Client: The target is the DUF6593 domain-containing protein from Botryobasidium botryosum FD-172 SS1: MSPPQVANSLAFYLSPNSVRNTIITGSDVSYEIATPKEIFHSGDRVTTITRVERNGEKRVVGEYVWPALKKSRVRVLLADGDALGAWVPTNDFLLRRGGILLSTSRSFSGANGVQYKWSIKGFVGQHLTLTYDSNESAQGPYALAVFHLPRRNIGLQEVRGAYLEVSPTVQSDLDVIIVTFLLVERERRDRERGANAAA

The starting nanobody, numbered sequentially along its chain, is: EVQLLESGGGLVQPGGSLRLSCAASGRTSGIFAMAWFRQAPGKERELVSEIYDDGSINYADSVKGRFTISRDNSKNTLYLQMNSLKPEDTAVYYCNARALRGYRIIHYWGQGTLVTVSS

The predicted pose of the binder on its target:
């Protein structure tokens, strides 16, 4: 008798390992993440997240701005799929959760009021992990998504690129999961850069 | 195509220790994480501890400080050292391996080994 109740997960590869300019590729759908390099216009640079279907059809599913001296803002595709919603401060979209010093947890809502939480797991804090944002300890046997950094062998040759592991049970919220992943991972990378500079 | 064989379960008194082993064989390429899960009677299966190919380790809060996961890559063997065992640790413990196969991640499971903690 087989014990597993967890469906096999899906892998989405980042190439390159970036959250600002990259392609996140899955078997049936991909996401193009683009941030213009040019600064000739006076406005904030907008990062655009575009879902690409297998047949090549494209749809913008989210946008964010991450200014150096102002609060970041985000907007996502509305539930009906026709247009992006209004810009909101990122901290109103991704709510702080958990303790003060060690917590980088952020929660957000998906379809039908489903609550999700991104957090970092592991002794070395390596894996950004998505779970349901329920009461106490994790209820299910697995994370809903896990981010994996590139792996290298002894010679530092990359043997595996960065990828996001995603449960099939959350496919209806995949777009917002990708958008929030990018925001939380960028926040994590900025925090690490700031910690290194202050040391 | 990946076979996992657990061993080391048994009956132990509260406060005692056990060491579980899980030998992996077959098509082990692509395995990026191994883990121990447990399932007590009448309860859902829960993650106990996991170790990733980059060395990252996670523990359930209920076992932190008492259990230690480790892996011997030369033997393709996963271990769980369980110390200060409590009756609530009584469960069937399952070895798990996750392998990256293209755009899919496949879970492999062992048959389980019973751990009983009883006075």
């Amino acid at each position: 008798m087989s014990p597993p109740q967890v469906a096999n997960s899906l892998a989405f590869y980042l190439s390159p390992n970036s959250v600002r300019n990259t392609i996140i590729t899955g078997s049936d759908v991909s996401y193009e993440i683009a941030t213009p390099k040019e600064i000739f216009h006076s406005g904030d640079r907008v990062t655009t997240i575009t879902r690409v279907e297998r047949n090549g059809e494209k749809r913008v599913v989210g946008e964010y701005v991450w200014p150096a001296l102002k609060k970041s803002r985000v907007r996502v595709l509305l539930a009906d799929g026709d247009a992006l919603g209004a810009w909101v401060p990122t901290n109103d979209f991704l709510l702080r959760r958990g303790g003060i010093l060690l917590s980088t947890s952020r929660s957000f809502s998906g379809a039908n009021g489903v609550q999700y939480k991104w957090s970092i797991k592991g002794f070395v804090g390596q894996h950004l992990t998505l779970t349901y944002d329920s009461n106490e300890s994790a209820q299910g046997p697995y994370a809903l998504a896990v981010f994996h950094l590139p792996r290298r062998n002894i010679g530092l040759q990359e043997v595996r690129g960065a990828y996001l592991e995603v449960s099939p049970t959350v496919q209806s919220d995949l777009d917002v999961i990708i958008v929030t992943f990018l925001l939380v991972e960028r926040e994590r990378r900025d925090r690490e850069r700031g910690a290194n500079a202050a040391a | 195509e990946v076979q996992l064989l657990e061993s080391g379960g048994g009956l132990v008194q509260p406060g005692g220790s056990l060491r579980l082993s899980c030998a992996a064989s077959g098509r082990t390429s692509g395995i990026f994480a191994m883990a121990w899960f447990r399932q007590a009677p009448g309860k859902e299966r829960e993650l106990v501890s996991e170790i990733y190919d980059d060395g990252s380790i996670n523990y359930a809060d209920s076992v932190k400080g008492r259990f230690t996961i480790s892996r011997d890559n030369s033997k393709n063997t996963l271990y769980l050292q369980m110390n200060s065992l409590k009756p609530e640790d009584t469960a069937v413990y399952y070895c798990n391996a996750r392998a990256l196969r293209g755009y899919r991640i496949i879970h492999y499971w062992g048959q389980g080994t019973l751990v009983t903690v009883s006075s």

Consultant: Every structure and outcome here reflects a computed view of the interface rather than a laboratory measurement.

Client: The first step changes the binder's F to L at position 32, D to Y at 53 and L to P at 100. On the target, F32 touches H148 and E165, D53 forms salt bridges with R151 and R160, and L100 rests on Y13 and Y163. Does this help or hurt?

Consultant: It hurts badly in the prediction, which finds no reliable binding position. Lost charge pairing or a proline distorting CDR3 could be responsible.

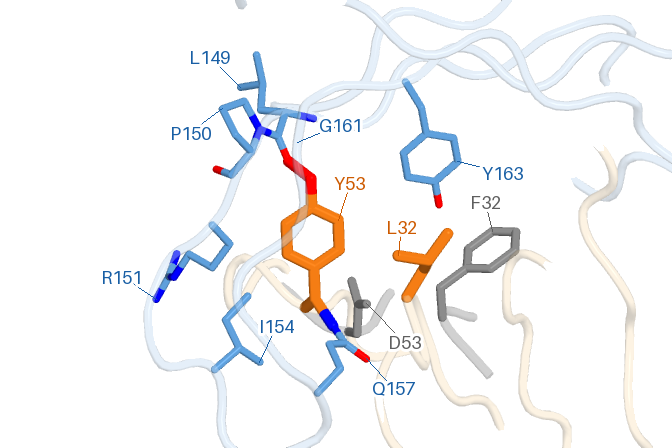
D to Y at 53 and F to L at 32 near target R151 and Y163, with old side chains gray, new ones orange and target residues blue. These views use one predicted model apiece and draw its polar contacts as dashes; some don't hold up in repeat predictions, and the text doesn't count them.

Client: Would you expect S to R at position 56, Y to L at 103 and I to Q at 105 to help engagement? S56 grazes target V124, Q126 and H127. Y103 lies against target Y13, T25, G26 and S27, and I105 against S9, A11 and E165.

Consultant: No, they should hinder it greatly. No convincing complex emerges. Y103 and I105 also pair their backbones with target A11 and S9, so replacing both may unsettle that pairing.

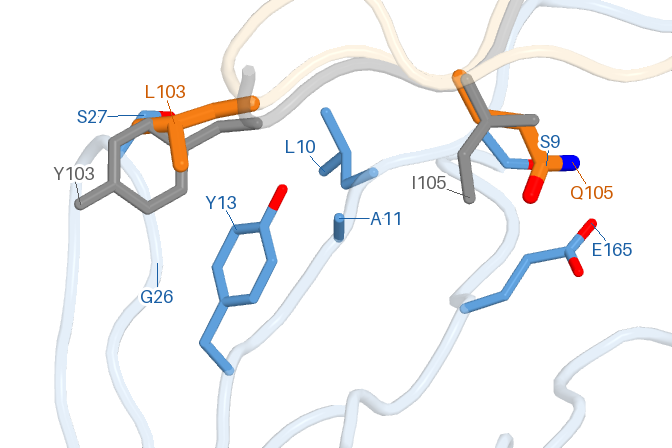
Y to L at 103 and I to Q at 105, overlaid on the earlier pose near target S9, A11 and Y13.

Client: Take F to L at position 32 with I to V at 105, where both old residues touch target E165. Would that bind less well than the baseline?

Consultant: No, it is predicted to bind better, and becomes the baseline. L32 now meets target Y163, while V105 keeps the backbone bond to S9, although binder D53 loses its salt bridge to R151. Smaller hydrophobic residues may fit more easily, but neither mutation can be credited alone.

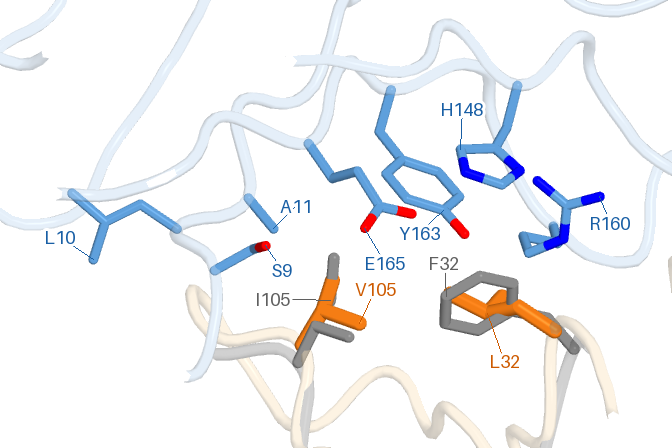
I to V at 105 and F to L at 32, near target S9, Y163 and E165.

Client: Do S to L at position 56, L to I at 100 and Y to R at 103 help or hurt? On the target, S56 hydrogen-bonds to H127, and L100 and Y103 both contact Y13.

Consultant: They are predicted to hurt severely. The binder finds no dependable placement, perhaps because both partners of target Y13 change at once.

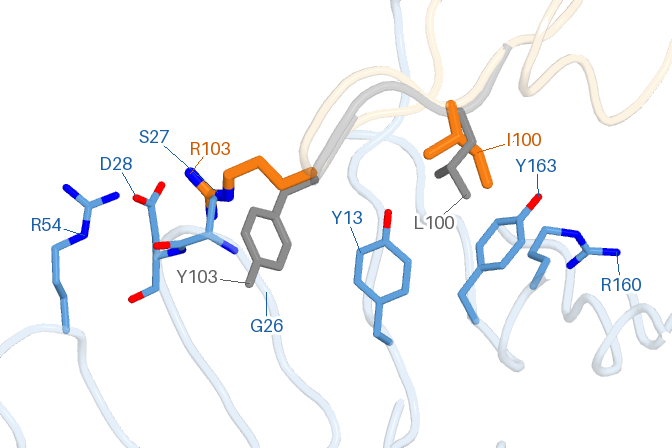
Y to R at 103 and L to I at 100, overlaid on the earlier pose near target Y13 and Y163.

Client: Would you expect Y to P at position 103 and I to L at 106 to help? Y103 bonds to target A11, and I106 leans on target N8.

Consultant: No, they should strongly hinder engagement. The binder sits differently, with P103 at target Q126 and E192 and L106 making no lasting contact. Proline lacks a backbone NH, which probably disfavors the original pairing.

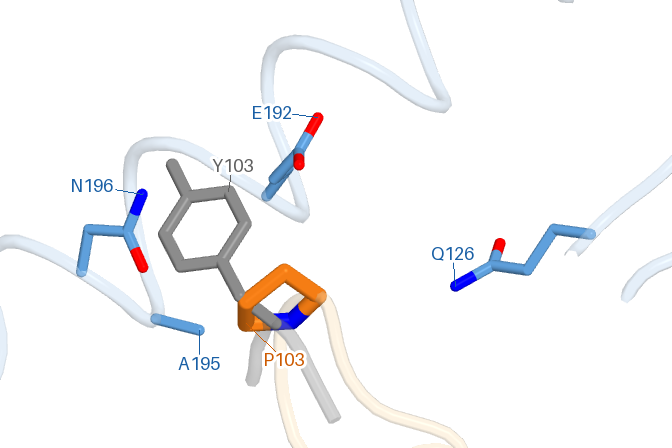
Y to P at 103 near target Q126 and E192, with the old binder overlaid on the new pose.

Client: Would Y to S at position 52, Y to F at 103 and I to Y at 106 weaken binding? Y52 contacts target H127 and H148, Y103 the patch around Y13, and I106 N8.

Consultant: Yes, predicted binding is weaker. F103 retains the tyrosine's contacts, but S52 only brushes target H127 and Y106 shifts to A7. That points tentatively to position 52 or 106.

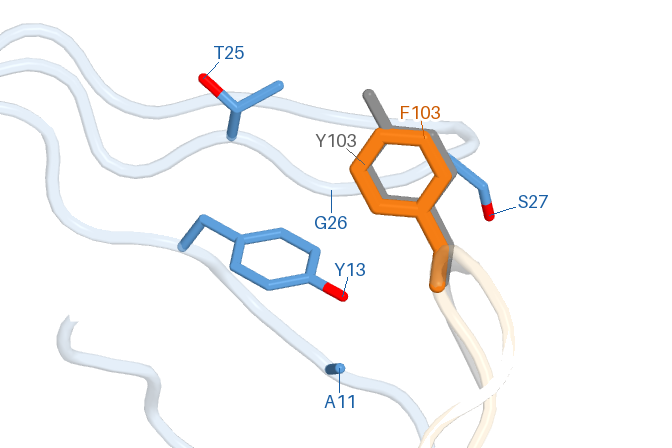
Y to F at 103, beside target A11, Y13 and T25.

Client: Does I to L at position 57 help or hurt? I57 makes a backbone hydrogen bond with target F123.

Consultant: Neither, by the prediction, so I57 stays. Leucine preserves that bond, which plausibly depends little on side-chain branching.

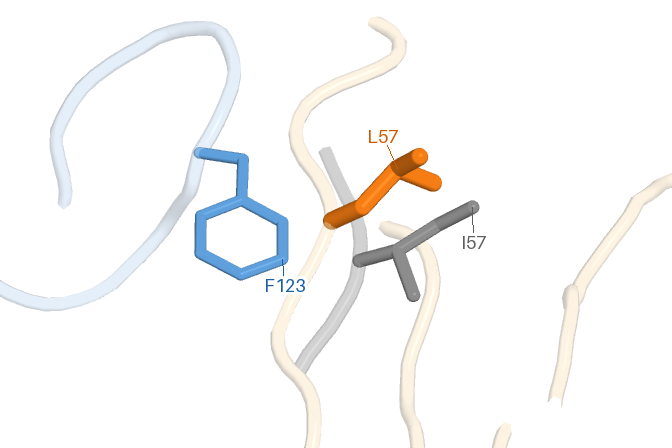
I to L at 57, beside target F123.

Client: Would you expect I to T at position 57, at the same contact with target F123, to help?

Consultant: No, modelled engagement seems unaffected, and the baseline stands. T57 loses the backbone bond and merely skims target G122. The contacts don't explain why this costs so little.

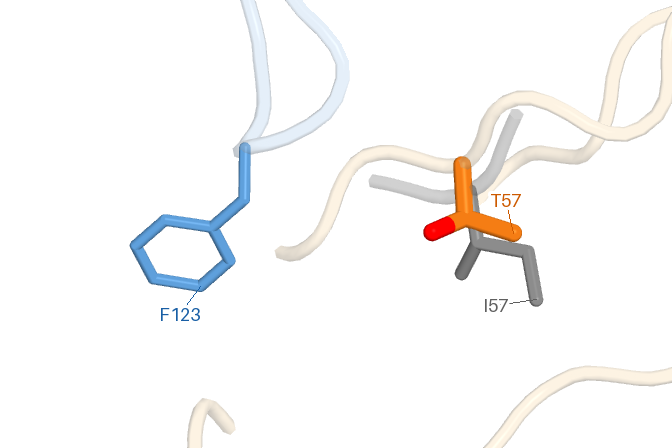
I to T at 57, beside target F123.

Client: Would L to R at position 32, Y to P at 52 and I to L at 57 bind less well? The old residues meet target Y163, the H127 and H148 pair, and F123, respectively.

Consultant: Yes, far less well in the prediction. There is no trustworthy pose. Since L57 alone is tolerated, suspicion falls on the new positive charge or the proline in CDR2.

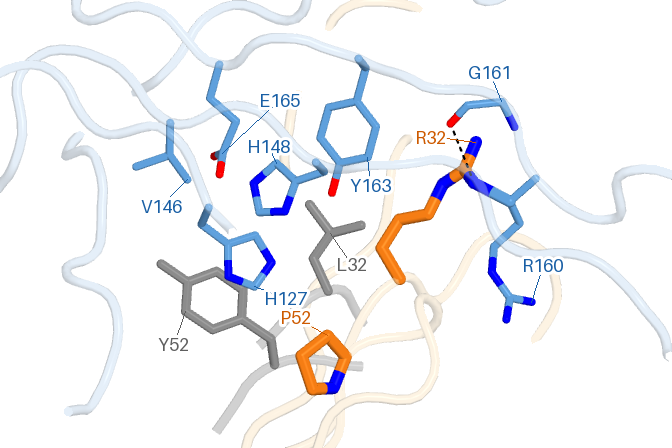
L to R at 32 and Y to P at 52, near target H127, H148, R160 and Y163.

Client: Do S to L at position 56, Y to K at 103 and I to V at 106 help or hurt? Their current target partners include H127, Y13 and N8, in that order.

Consultant: They are expected to hurt greatly. The complex is left uncertain. A flexible, charged lysine may replace the ring poorly, though the other mutations could contribute.

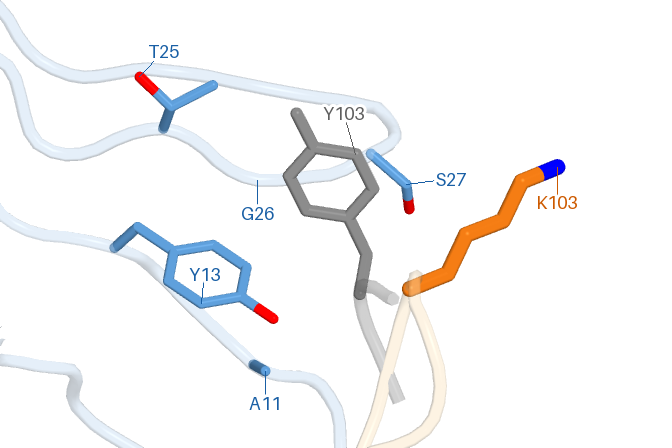
Y to K at 103, overlaid on the earlier pose near target Y13 and T25.

Client: Would you expect L to I at position 32 and Y to E at 103 to help? L32 touches target Y163, and Y103 spans target Y13 and T25 through S27.

Consultant: No, engagement should suffer heavily. No clear pose appears, possibly because glutamate puts a charge where a broad aromatic face used to lie.

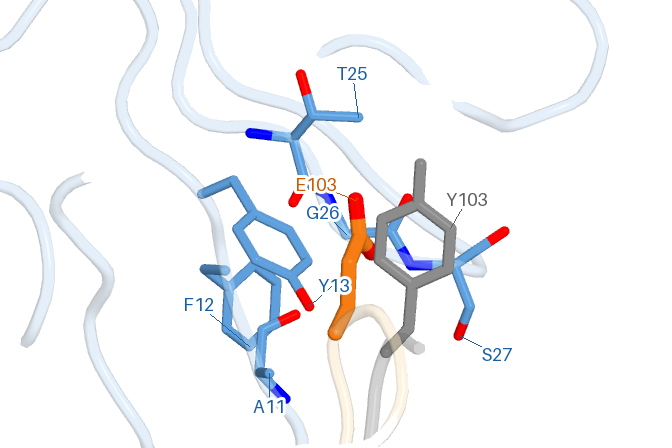
Y to E at 103, overlaid on the earlier pose near target A11, Y13 and S27.

Client: Would L to V at position 32 alone, shortening the residue against target Y163, bind less well than the baseline?

Consultant: No, it is predicted to bind better, and is carried forward. V32 only grazes target R160 and Y163. Binder D53 gains a backbone hydrogen bond to target R151, and framework F37 trades target Y142 for V6. Less bulk may let neighboring residues settle.

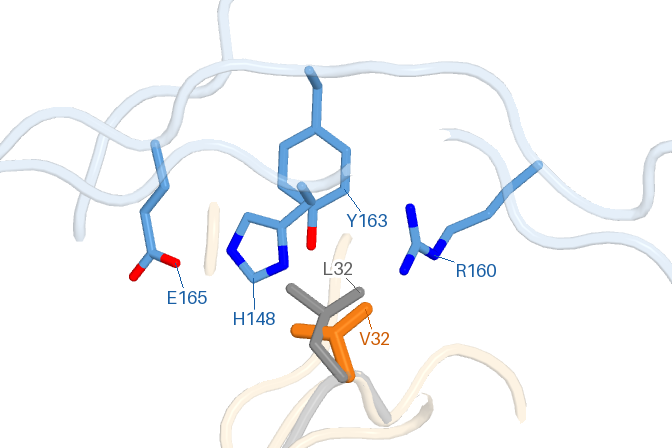
L to V at 32, near target R160 and Y163.

Client: Do Y to H at position 52, S to V at 56 and I to D at 106 help or hurt? On the target, Y52 now touches H127, V146 and H148, S56 touches G125 and bonds to H127, and I106 rests on N8.

Consultant: They help in the prediction, and all three join the baseline. H52 keeps target H127, V56 lies along G125, Q126 and H127, and D106 adds a hydrogen bond to N8. Binder I57 also gains packing against target V124. A closer fit to that loop and a polar partner for N8's amide are plausible reasons, though their effects can't be separated.

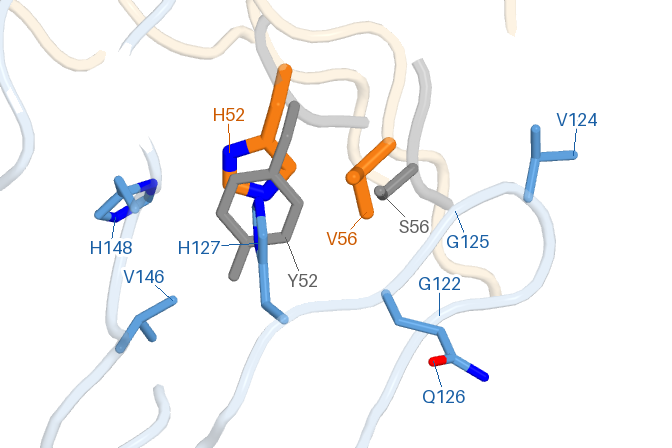
S to V at 56 and Y to H at 52, near target G125, Q126, H127 and H148.

Client: Would you expect I to S at position 57 to help? I57 now pairs its backbone with target F123 and V124 and nestles against V124.

Consultant: No, it should hinder engagement. S57 holds no stable contact, and binder V56 and Y59 let go of target G125 and F123. Threonine is tolerated on an earlier baseline, so either serine is too small or this position may matter more now.

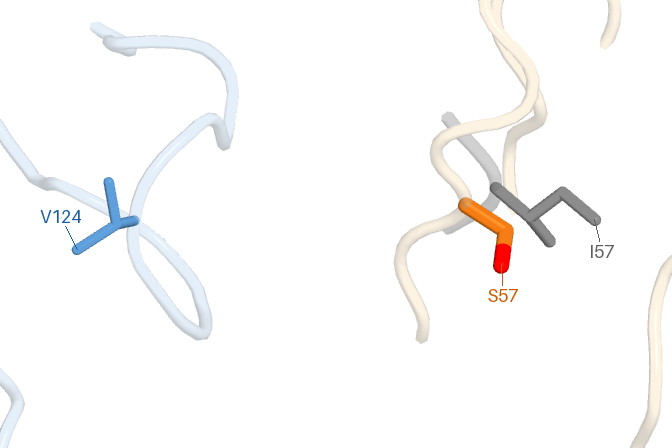
I to S at 57, beside target V124.

Client: Would D to Q at position 53 and Y to L at 103 bind less well? D53 engages target R151 and R160, while Y103 still covers the Y13 patch.

Consultant: Yes, predicted binding is much poorer. No credible arrangement emerges. Glutamine gives up the charge and leucine the ring, and either loss could matter.

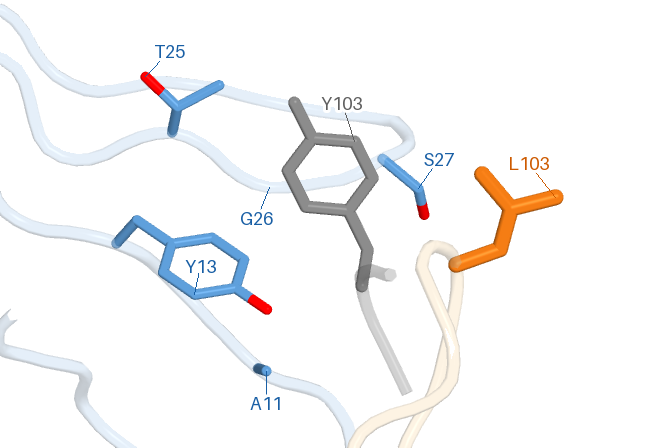
Y to L at 103, overlaid on the earlier pose near target Y13, T25 and G26.

Client: Do Y to E at position 59, R to S at 98 and Y to K at 103 help or hurt? Y59 contacts target F123, R98 just reaches E165, and Y103 sits on the Y13 patch.

Consultant: They hurt the modelled interface greatly. E59 and S98 make no consistent contact, and K103 keeps the bond to target A11 but loses T25. Binder I57 also loses its bond to F123, suggesting that both CDR2 and CDR3 loosen.

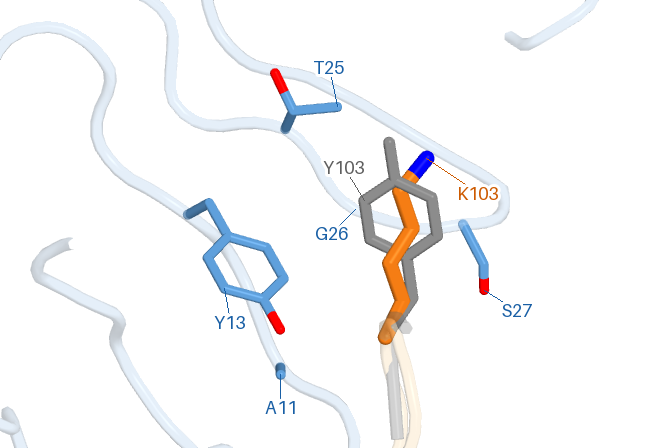
Y to K at 103, beside target A11, Y13 and T25.

Client: Would you expect N to G at position 58 and G to N at 102 to help? N58 hydrogen-bonds to the backbone of target G122, and G102's backbone to target Y13.

Consultant: No, they should hinder engagement. N102 keeps its bond, but G58 only skims target V124, and binder I57 loses its backbone pairing. This suggests that N58 helps hold CDR2 in place.

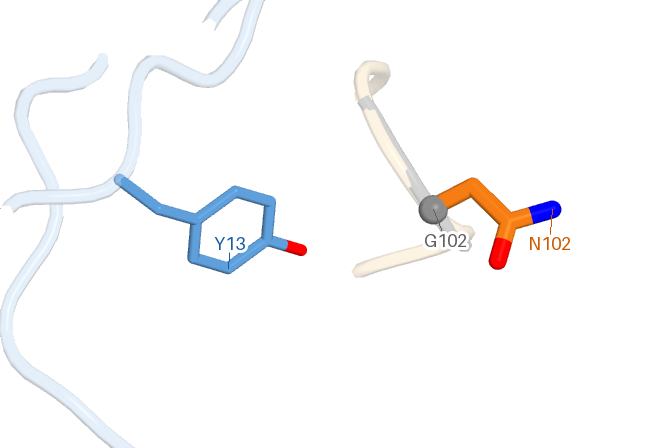
G to N at 102, beside target Y13.

Client: Would D to F at position 53 and Y to F at 59 bind less well? D53 bonds to target R151 and forms a salt bridge with R160, while Y59 lies on target F123.

Consultant: Yes, less well, as modelled. F59 retains its contact, but F53 hardly reaches target R151 and cannot form the salt bridge. Losing the aspartate is the likelier cause.

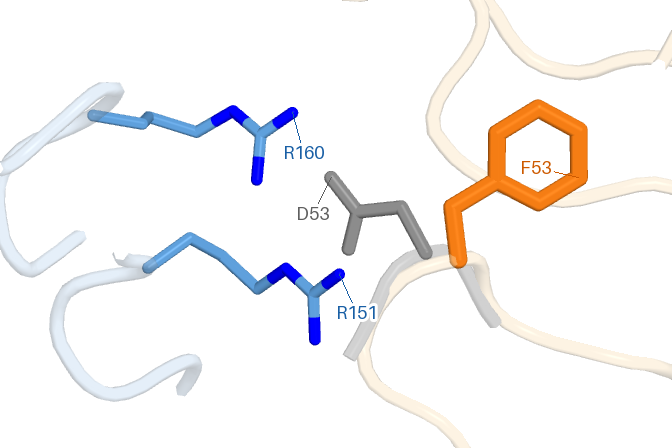
D to F at 53, beside target R151 and R160.

Client: Which design comes out best overall?

Consultant: The one carrying V32, H52, V56, V105 and D106, whose interface is confidently modelled and whose predicted binding is far better than the start's: EVQLLESGGGLVQPGGSLRLSCAASGRTSGIVAMAWFRQAPGKERELVSEIHDDGVINYADSVKGRFTISRDNSKNTLYLQMNSLKPEDTAVYYCNARALRGYRVDHYWGQGTLVTVSS

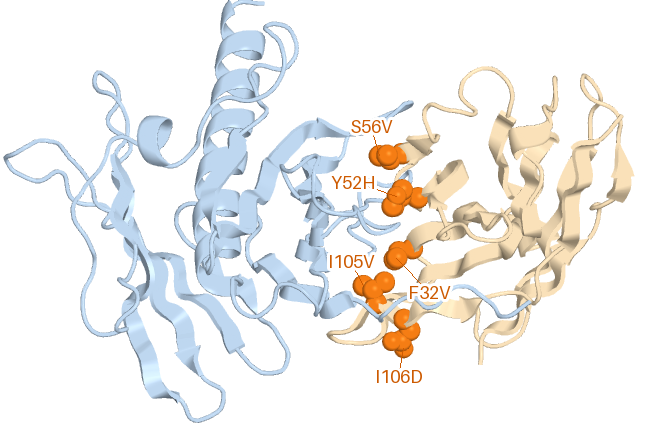
The whole final complex, with the target pale blue, the binder pale orange and side chains that differ from the start as orange spheres.

Client: What does this target want from a binder?

Consultant: The predictions favor a CDR3 that pairs its backbone with the target strand at S9 and A11, through binder positions 105 and 103. An aromatic ring at 103 appears to suit target Y13 and T25 through S27. Every variant without that ring fares far worse, although each carries other mutations too. Nearby, the best design has hydrophobic L100 and V105, and polar D106 facing target N8.

In CDR2, they favor aspartate at 53 for target R151 and R160, histidine or tyrosine at 52 against H127, and V56, I57, N58 and an aromatic 59 along the target stretch from G122 to H127. In CDR1, a small hydrophobic valine at 32 does better than leucine.

They argue against serine at 57 and, less directly because the mutations come in groups, against prolines at 52, 100 or 103, glycine at 58, and losing the charge at 53.